# Side-chain swaps in a minibinder against a DUF6876 protein

The target is a DUF6876 domain-containing protein from Methylotenera sp., and the sequence here may be just one domain of it.

Target sequence: MTLQEDLKQFTGTEHWHPFWLGTMHYTDGVKHFANTAGAYWFLDIVGTEVAELQADNPFISVELTVKDMKANIKATDGNGNTLWTRYIEFTDCPDGVYSFYLIDKVFLLTSEY

Its site combines a hydrophobic loop (Phe19, Trp20, Leu21) with a helical surface that includes Tyr40, Trp41, Asp44, Thr48 and Glu49. The binder is a 79-residue miniprotein that meets this surface with its second and third helices.

Starting binder: MSLKAFKHFVKLLVEYFPKARNEKMARLAVEKYEKSNEEEREILFKGILEYLKNYGITDKELEEVVKLAEKLAEEEDNQ

Structure prediction before any mutation:
């Protein structure tokens, strides 16, 4: 079972985990992703760089694309407009396309919506 | 811990743990600590320590960094 397939099993959350900086909460599914993929660096980036965008953008879509140990992060609004992007030169996160929402300061898997 | 020690603590984390390095996050942590009262500072500090364990940083490593940060702050006060 790929990590992408594993994440689809998260269809809701029991807990809303506070990010230590207080900028957002994240779901059980996001926590599972961060633990399994070794991707707390991604959670840190969302909680600092992307969370700032929430004030002007009530709905944000976040996509992490990983291939060959390189990644791109793309944040869009609800209308498909790009709000923010970042290239990551190295990660050991498994290859895949991982999709999230940041809504009302809650960072969640799209499957949990 | 004092604000001065906290600043050293954050700087040492950035230097010693490359996987957890995030300069913007470090700056925001110091800003939040500076604006926080004593109770809020304790909550923030404990939260950071628990969060850093997600990066595989051990209790011993964190304790050593805390001790060094407090020592550096004390030395700065004695200059």
């Amino acid at each position: 079972m790929t990590l992408q397939e594993d994440l689809k099993q998260f269809t809701g959350t029991e807990h809303w985990h506070p990010f230590w900086l207080g900028t957002m909460h994240y779901t059980d599914g996001v926590k599972h992703f961060a633990n399994t993929a070794g991707a707390y660096w991604f959670l840190d980036i969302v909680g600092t760089e992307v969370a700032e965008l929430q004030a002007d953008n009530p709905f944000i879509s976040v996509e992490l694309t990983v291939k060959d140990m390189k990644a791109n992060i793309k944040a869009t609004d609800g209308n498909g407009n790009t709000l923010w992007t970042r290239y990551i030169e190295f990660t050991d996160c498994p290859d895949g396309v991982y999709s999230f929402y940041l809504i009302d300061k809650v960072f969640l898997l799209t499957s949990e919506y | 811990m004092s604000l001065k020690a906290f600043k050293h603590f954050v700087k040492l984390l950035v230097e010693y743990f490359p996987k957890a390095r995030n300069e913007k996050m470090a700056r925001l942590a110091v800003e939040k600590y500076e604006k926080s009262n004593e109770e809020e500072r304790e909550i923030l500090f404990k939260g950071i320590l628990e969060y850093l364990k997600n990066y595989g940083i051990t209790d011993k490593e964190l304790e050593e960094v805390v001790k060094l940060a407090e020592k550096l702050a004390e030395e700065e006060d004695n200059q």

All structures and outcomes here are predictions, with no measured affinities behind them. Each design makes one swap in the best binder so far, called the incumbent, and is compared with it.

## 1. Asn54Asp

Binder Asn54, in helix 3, rests against target Tyr40. Replacing it with aspartate is computed to be unfavorable. Asp54 keeps that contact and adds a salt bridge to target Lys31, but neighboring binder Tyr55 loses its hydrogen bonds to the backbone of target Tyr40 and Trp41. That loss probably outweighs the new charge pair.

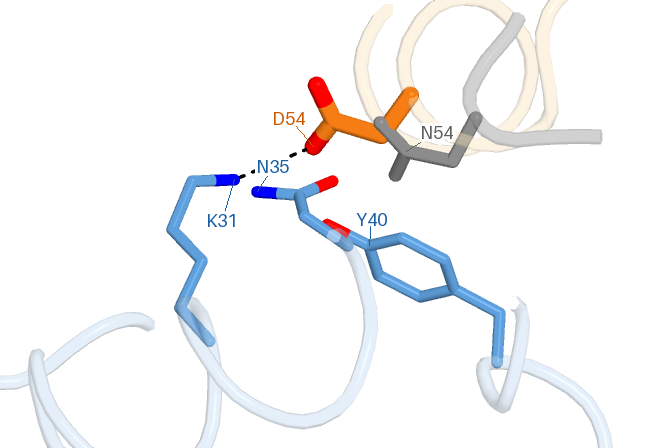
Asn54Asp, with the old side chain in gray, the new one in orange, and target Lys31, Asn35 and Tyr40 in blue. The close-ups each come from a single predicted structure, whose polar contacts are dashed; the description keeps to bonds found in a majority of the models.

## 2. Ile48Phe

In helix 3, binder Ile48 lies against target Trp20. With phenylalanine here, the design is predicted to bind far better and becomes the incumbent. Phe48 touches the same tryptophan, while binder Leu28 loses contact with target Leu21. A flat ring plausibly fits the broad indole of Trp20 better than a branched aliphatic chain does.

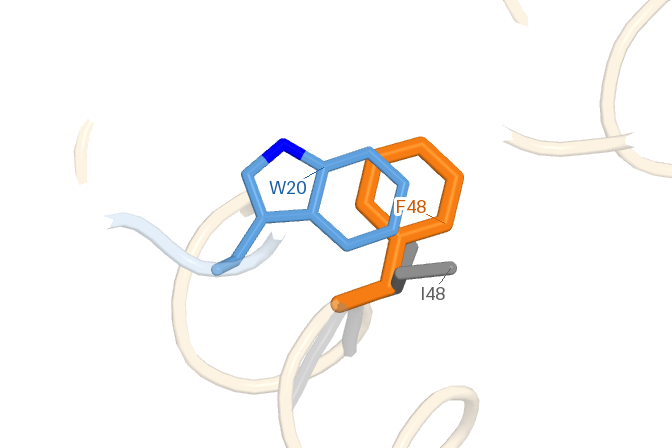
Ile48Phe beside target Trp20.

## 3. Asn54Asp with Phe48 in place

Binder Asn54 still touches target Tyr40 in the new incumbent. On this background, aspartate is strongly disfavored by the calculation. The salt bridge to target Lys31 forms again and some contacts appear elsewhere, yet binder Tyr55 again loses its hydrogen bond to the target's Trp41 backbone. The repetition suggests that aspartate unsettles its neighbor.

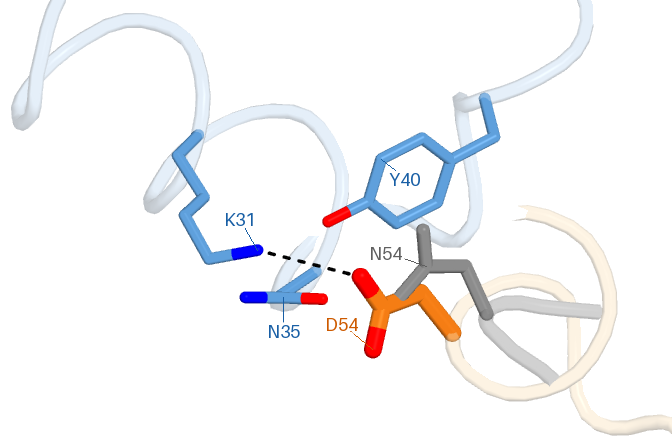
Asn54Asp with target Lys31, Asn35 and Tyr40.

## 4. Tyr55His

Binder Tyr55, in helix 3, leans on target Tyr40 and hydrogen-bonds to target Asp44 and the backbone of Tyr40 and Trp41. The histidine variant is a much poorer predicted binder. It cannot be placed reliably on the target, so its contacts are unknown. Histidine may simply be too short to reach the same partners.

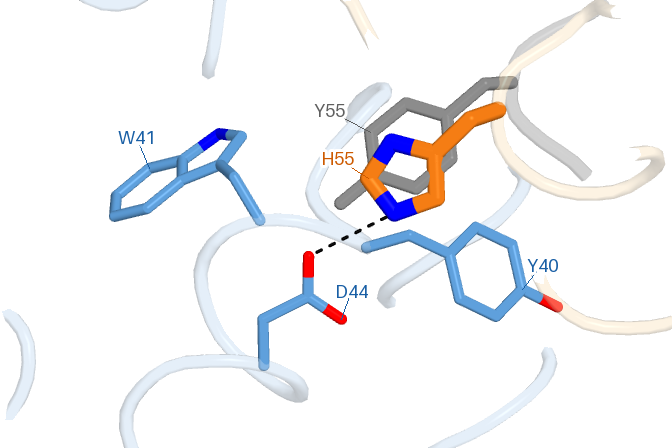
Tyr55His with target Tyr40, Trp41 and Asp44.

## 5. Leu28Ile

From helix 2, binder Leu28 contacts target Thr48. Swapping it for its isomer leaves predicted binding about the same, so the incumbent stays. Ile28 reaches target Leu21 as well as Thr48, while binder Lys24 slips off Thr48, apparently an even trade.

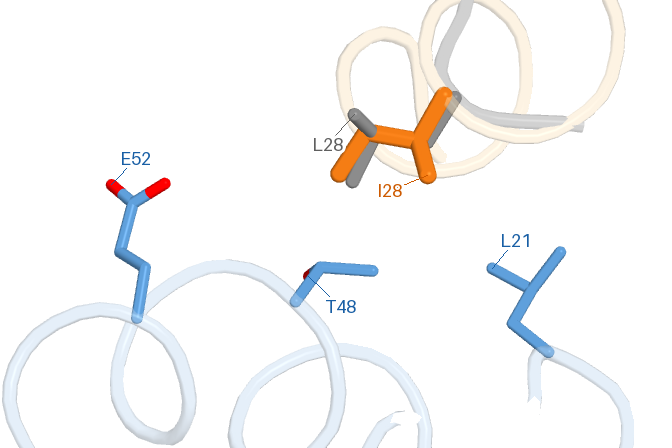
Leu28Ile near target Leu21, Thr48 and Glu52.

## 6. Leu44Glu

Binder Leu44 is another helix 3 residue touching target Trp20. Glutamate here is expected to hurt badly. Glu44 makes no lasting contact with the target, although binder Leu28 regains target Leu21. The likely cost is replacing hydrophobic cover for the tryptophan with a charge that prefers water.

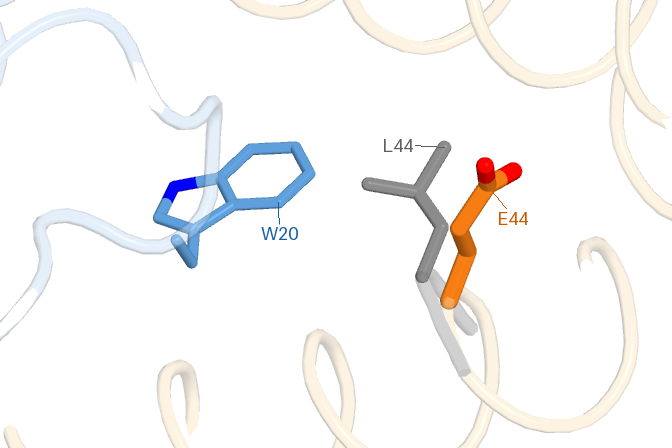
Leu44Glu and target Trp20.

## 7. Lys32Glu

Binder Lys32, in helix 2, donates a hydrogen bond to the backbone of target Leu21. Reversing its charge is computed to be highly unfavorable. Glu32 finds no stable partner on the target. A carboxylate cannot donate that bond, and it may also be repelled by this acidic site.

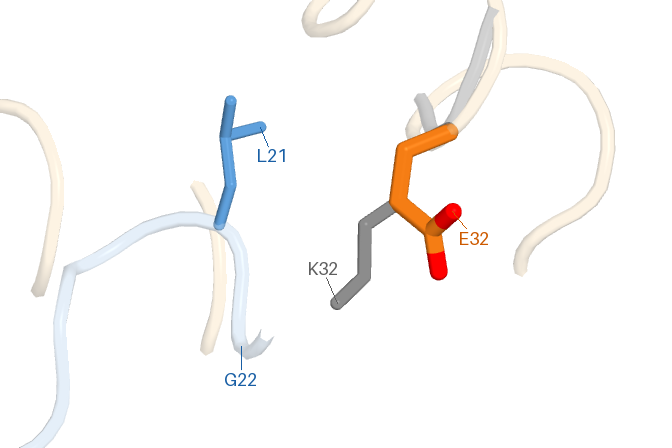
Lys32Glu with target Leu21 and Gly22.

## 8. Tyr55Pro

Proline replaces the binder tyrosine that engages target Tyr40, Trp41 and Asp44. The design is predicted to bind far worse, and no trustworthy bound arrangement emerges. Like histidine, proline lacks tyrosine's reach and hydroxyl, and it may distort the helix as well.

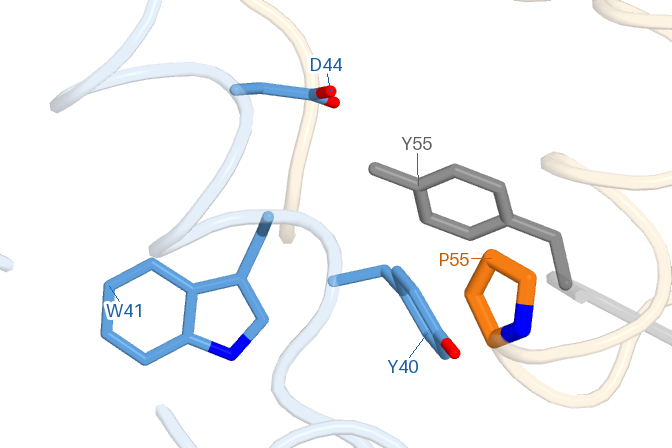
Tyr55Pro alongside target Tyr40, Trp41 and Asp44.

## 9. Phe48His

Binder Phe48 sits against target Trp20. Histidine in its place is favored by the calculation, and this design becomes the incumbent.

His48 keeps a ring against Trp20. Binder Arg21, in a loop, now also touches Trp20 and forms a salt bridge with target Asp44, and binder Leu28 recovers target Leu21. In exchange, binder Lys24 and Met25 leave target Thr48, and Lys24 loses its salt bridge to target Glu52. The benefit may come from a smaller, more polar ring that lets the arginine settle nearby.

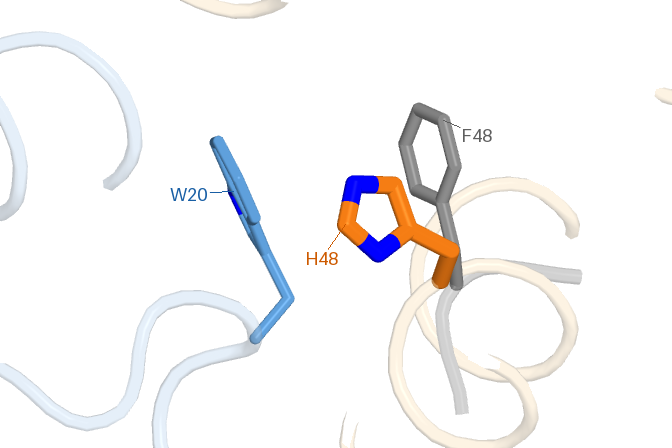
Phe48His next to target Trp20.

## 10. Leu28Ile with His48 in place

Binder Leu28 now touches both Leu21 and Thr48 of the target. Isoleucine is again computed to be roughly neutral and is not kept. Ile28 holds only Leu21. Binder Ala29 and Leu44 pick up target Trp20 as binder Met25 releases it, and binder Tyr51 loses its hydrogen bond to target Asp44. These shifts seem to cancel.

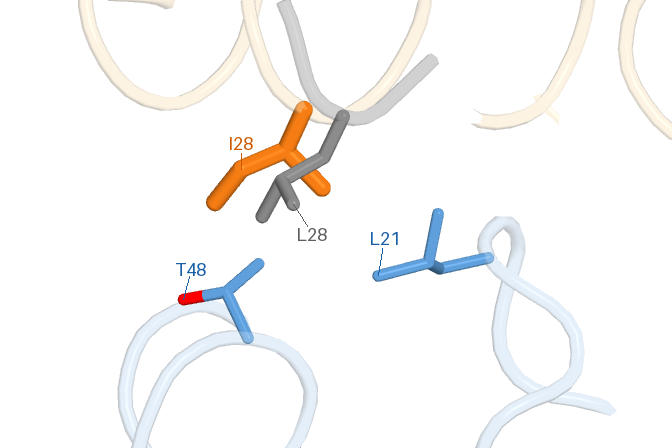
Leu28Ile with target Leu21 and Thr48.

## 11. Tyr51Leu

Binder Tyr51, in helix 3, spans target Phe19, Trp20, Tyr40 and Asp44, hydrogen-bonding to Asp44 and the Tyr40 backbone. Leucine makes a much poorer predicted binder. Leu51 retains only Phe19 and Trp20. It probably fails to link the target's loop and helix, and gains such as a salt bridge from binder Glu50 to target Lys31 do not compensate.

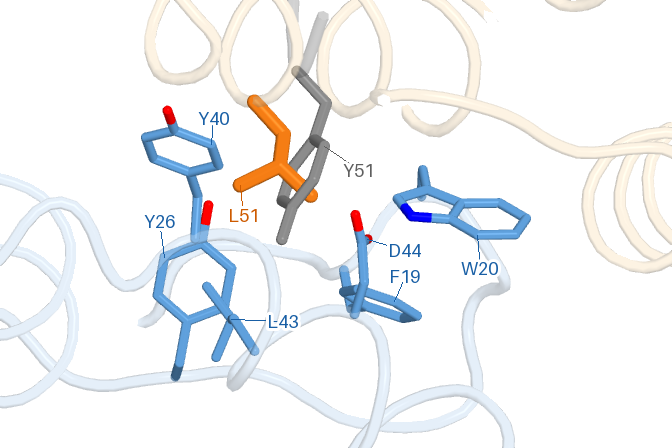
Tyr51Leu among target Phe19, Trp20, Tyr40 and Asp44.

## 12. Met25Ile

Binder Met25 extends from helix 2 to target Trp20 and Asp44. The calculation strongly disfavors isoleucine here. Ile25 keeps both contacts and even adds target Leu21 and Thr48, but binder Arg21 loses Trp20 and Asp44, and binder Leu28 loses Leu21. A stiff, β-branched side chain may displace neighbors that flexible methionine accommodates.

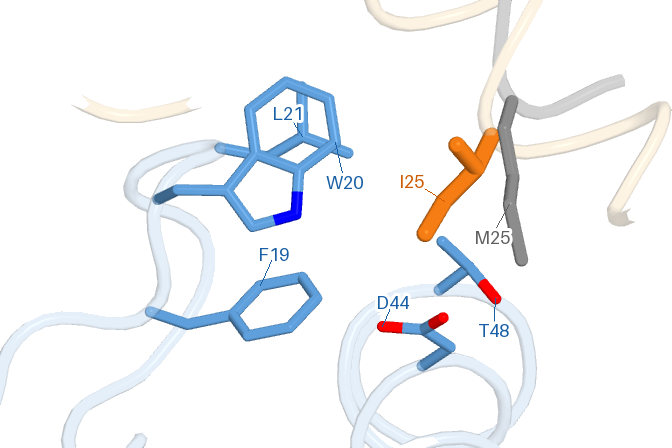
Met25Ile with target Phe19, Trp20, Leu21, Asp44 and Thr48.

## 13. Arg21Gly

The binder's loop residue Arg21 lies on target Trp20 and pairs with target Asp44. Removing its side chain is expected to hurt. Gly21 has no persistent target contact. Binder Ala29 and Leu44 move onto Trp20 and binder Lys24 pairs with target Glu52, which may cushion the loss.

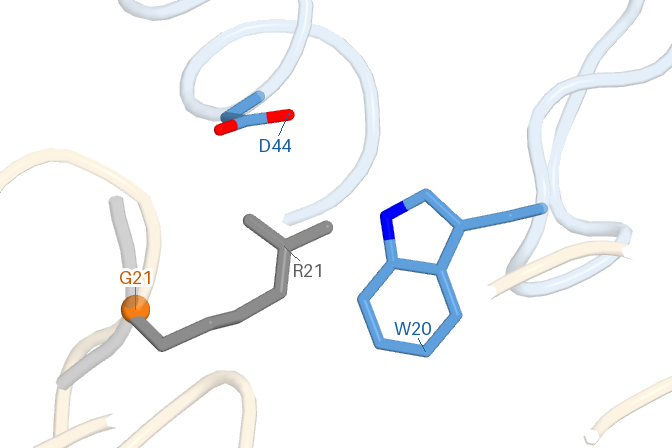
Arg21Gly with target Trp20 and Asp44.

## 14. Tyr51Asn

Asparagine replaces the binder tyrosine that bridges target Phe19, Trp20, Tyr40 and Asp44. This design is predicted to bind worse. Asn51 still touches Trp20 and hydrogen-bonds to Asp44, but gives up Phe19 and Tyr40, and binder Arg21 disengages. Keeping a polar link to the target helix might explain why the penalty is milder than leucine's, though design 10 lost that bond at no net cost.

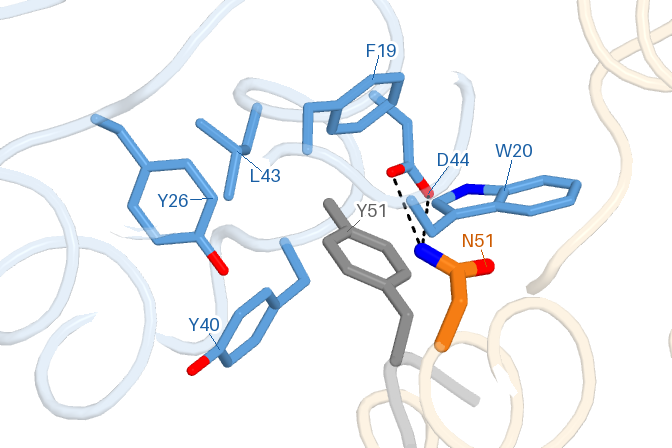
Tyr51Asn among target Phe19, Trp20, Tyr40 and Asp44.

## 15. Arg21Trp

This swap puts a large aromatic where binder Arg21 meets target Trp20 and Asp44. It is computed to be very unfavorable. The new tryptophan touches Trp20 but cannot form the salt bridge, and binder Tyr51 loses its hydrogen bond to the target's Tyr40 backbone. Since glycine costs less, bulk probably adds to the penalty for the missing charge.

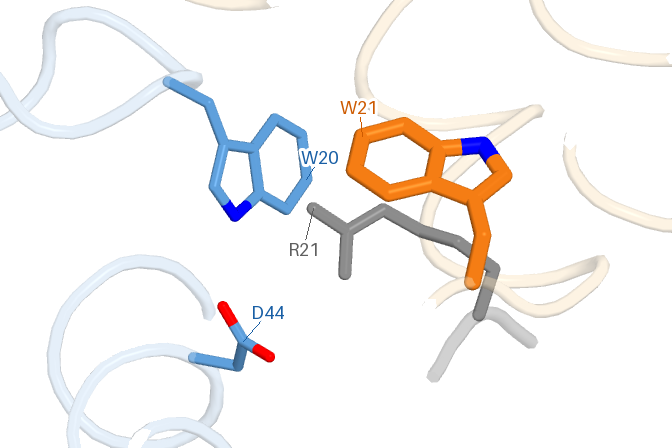
Arg21Trp beside target Trp20 and Asp44.

## 16. Tyr55Arg

In the incumbent, binder Tyr55 rests on target Tyr40 and hydrogen-bonds to target Asp44 and the Trp41 backbone. With arginine, the design is predicted to bind far worse. Arg55 keeps Tyr40 and forms a salt bridge with Asp44, but the backbone bond disappears, and binder Arg21 loses its own bridge to Asp44. Despite new hydrogen bonds elsewhere, arginine seems unable to reproduce tyrosine's fit and may compete with Arg21.

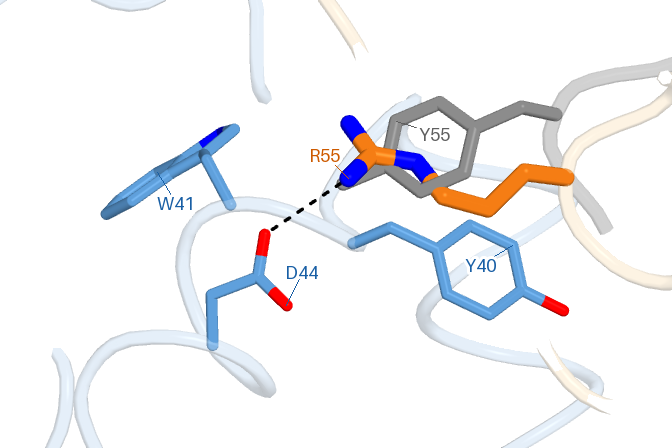
Tyr55Arg with target Tyr40, Trp41 and Asp44, the old binder superimposed on the new pose.

## The resulting binder

Design 9 is the best overall and a far better predicted binder than the start. Its only net change is Ile48His, reached by way of phenylalanine, and its interface is modelled with confidence.

Final binder: MSLKAFKHFVKLLVEYFPKARNEKMARLAVEKYEKSNEEEREILFKGHLEYLKNYGITDKELEEVVKLAEKLAEEEDNQ

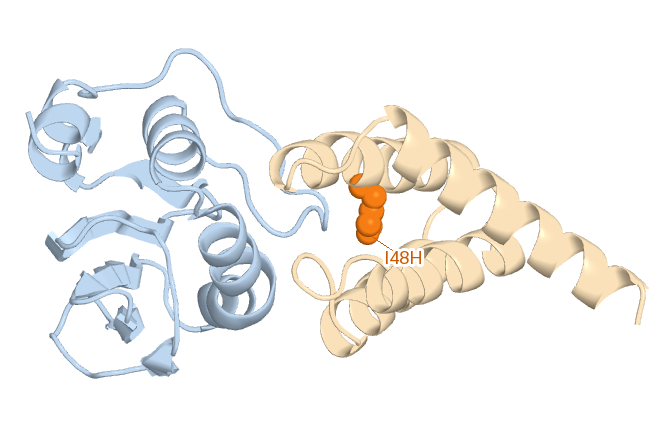
The final complex, with the target in pale blue, the binder in pale orange and the Ile48His side chain as orange spheres.

## What this target wants

The predictions favor a binder organized around target Trp20 and Asp44. Binder position 48 does best with a ring against Trp20, histidine ahead of phenylalanine. Binder Arg21 and Met25 each reach both target residues, apparently calling for a long cation and a flexible hydrophobe, respectively. Tyrosines at binder positions 51 and 55 combine packing on target Tyr40 with hydrogen bonds to Asp44 and the target backbone, and every replacement tried is disfavored. Binder position 28 accepts leucine or isoleucine.

The calculations argue against acidic residues at binder positions 32, 44 and 54, although these were tested before His48 arrived, and Lys32 and Leu44 make no steady target contact in the final model. They also disfavor gaining a salt bridge or extra packing at the expense of the contacts made by binder Arg21 or Tyr55.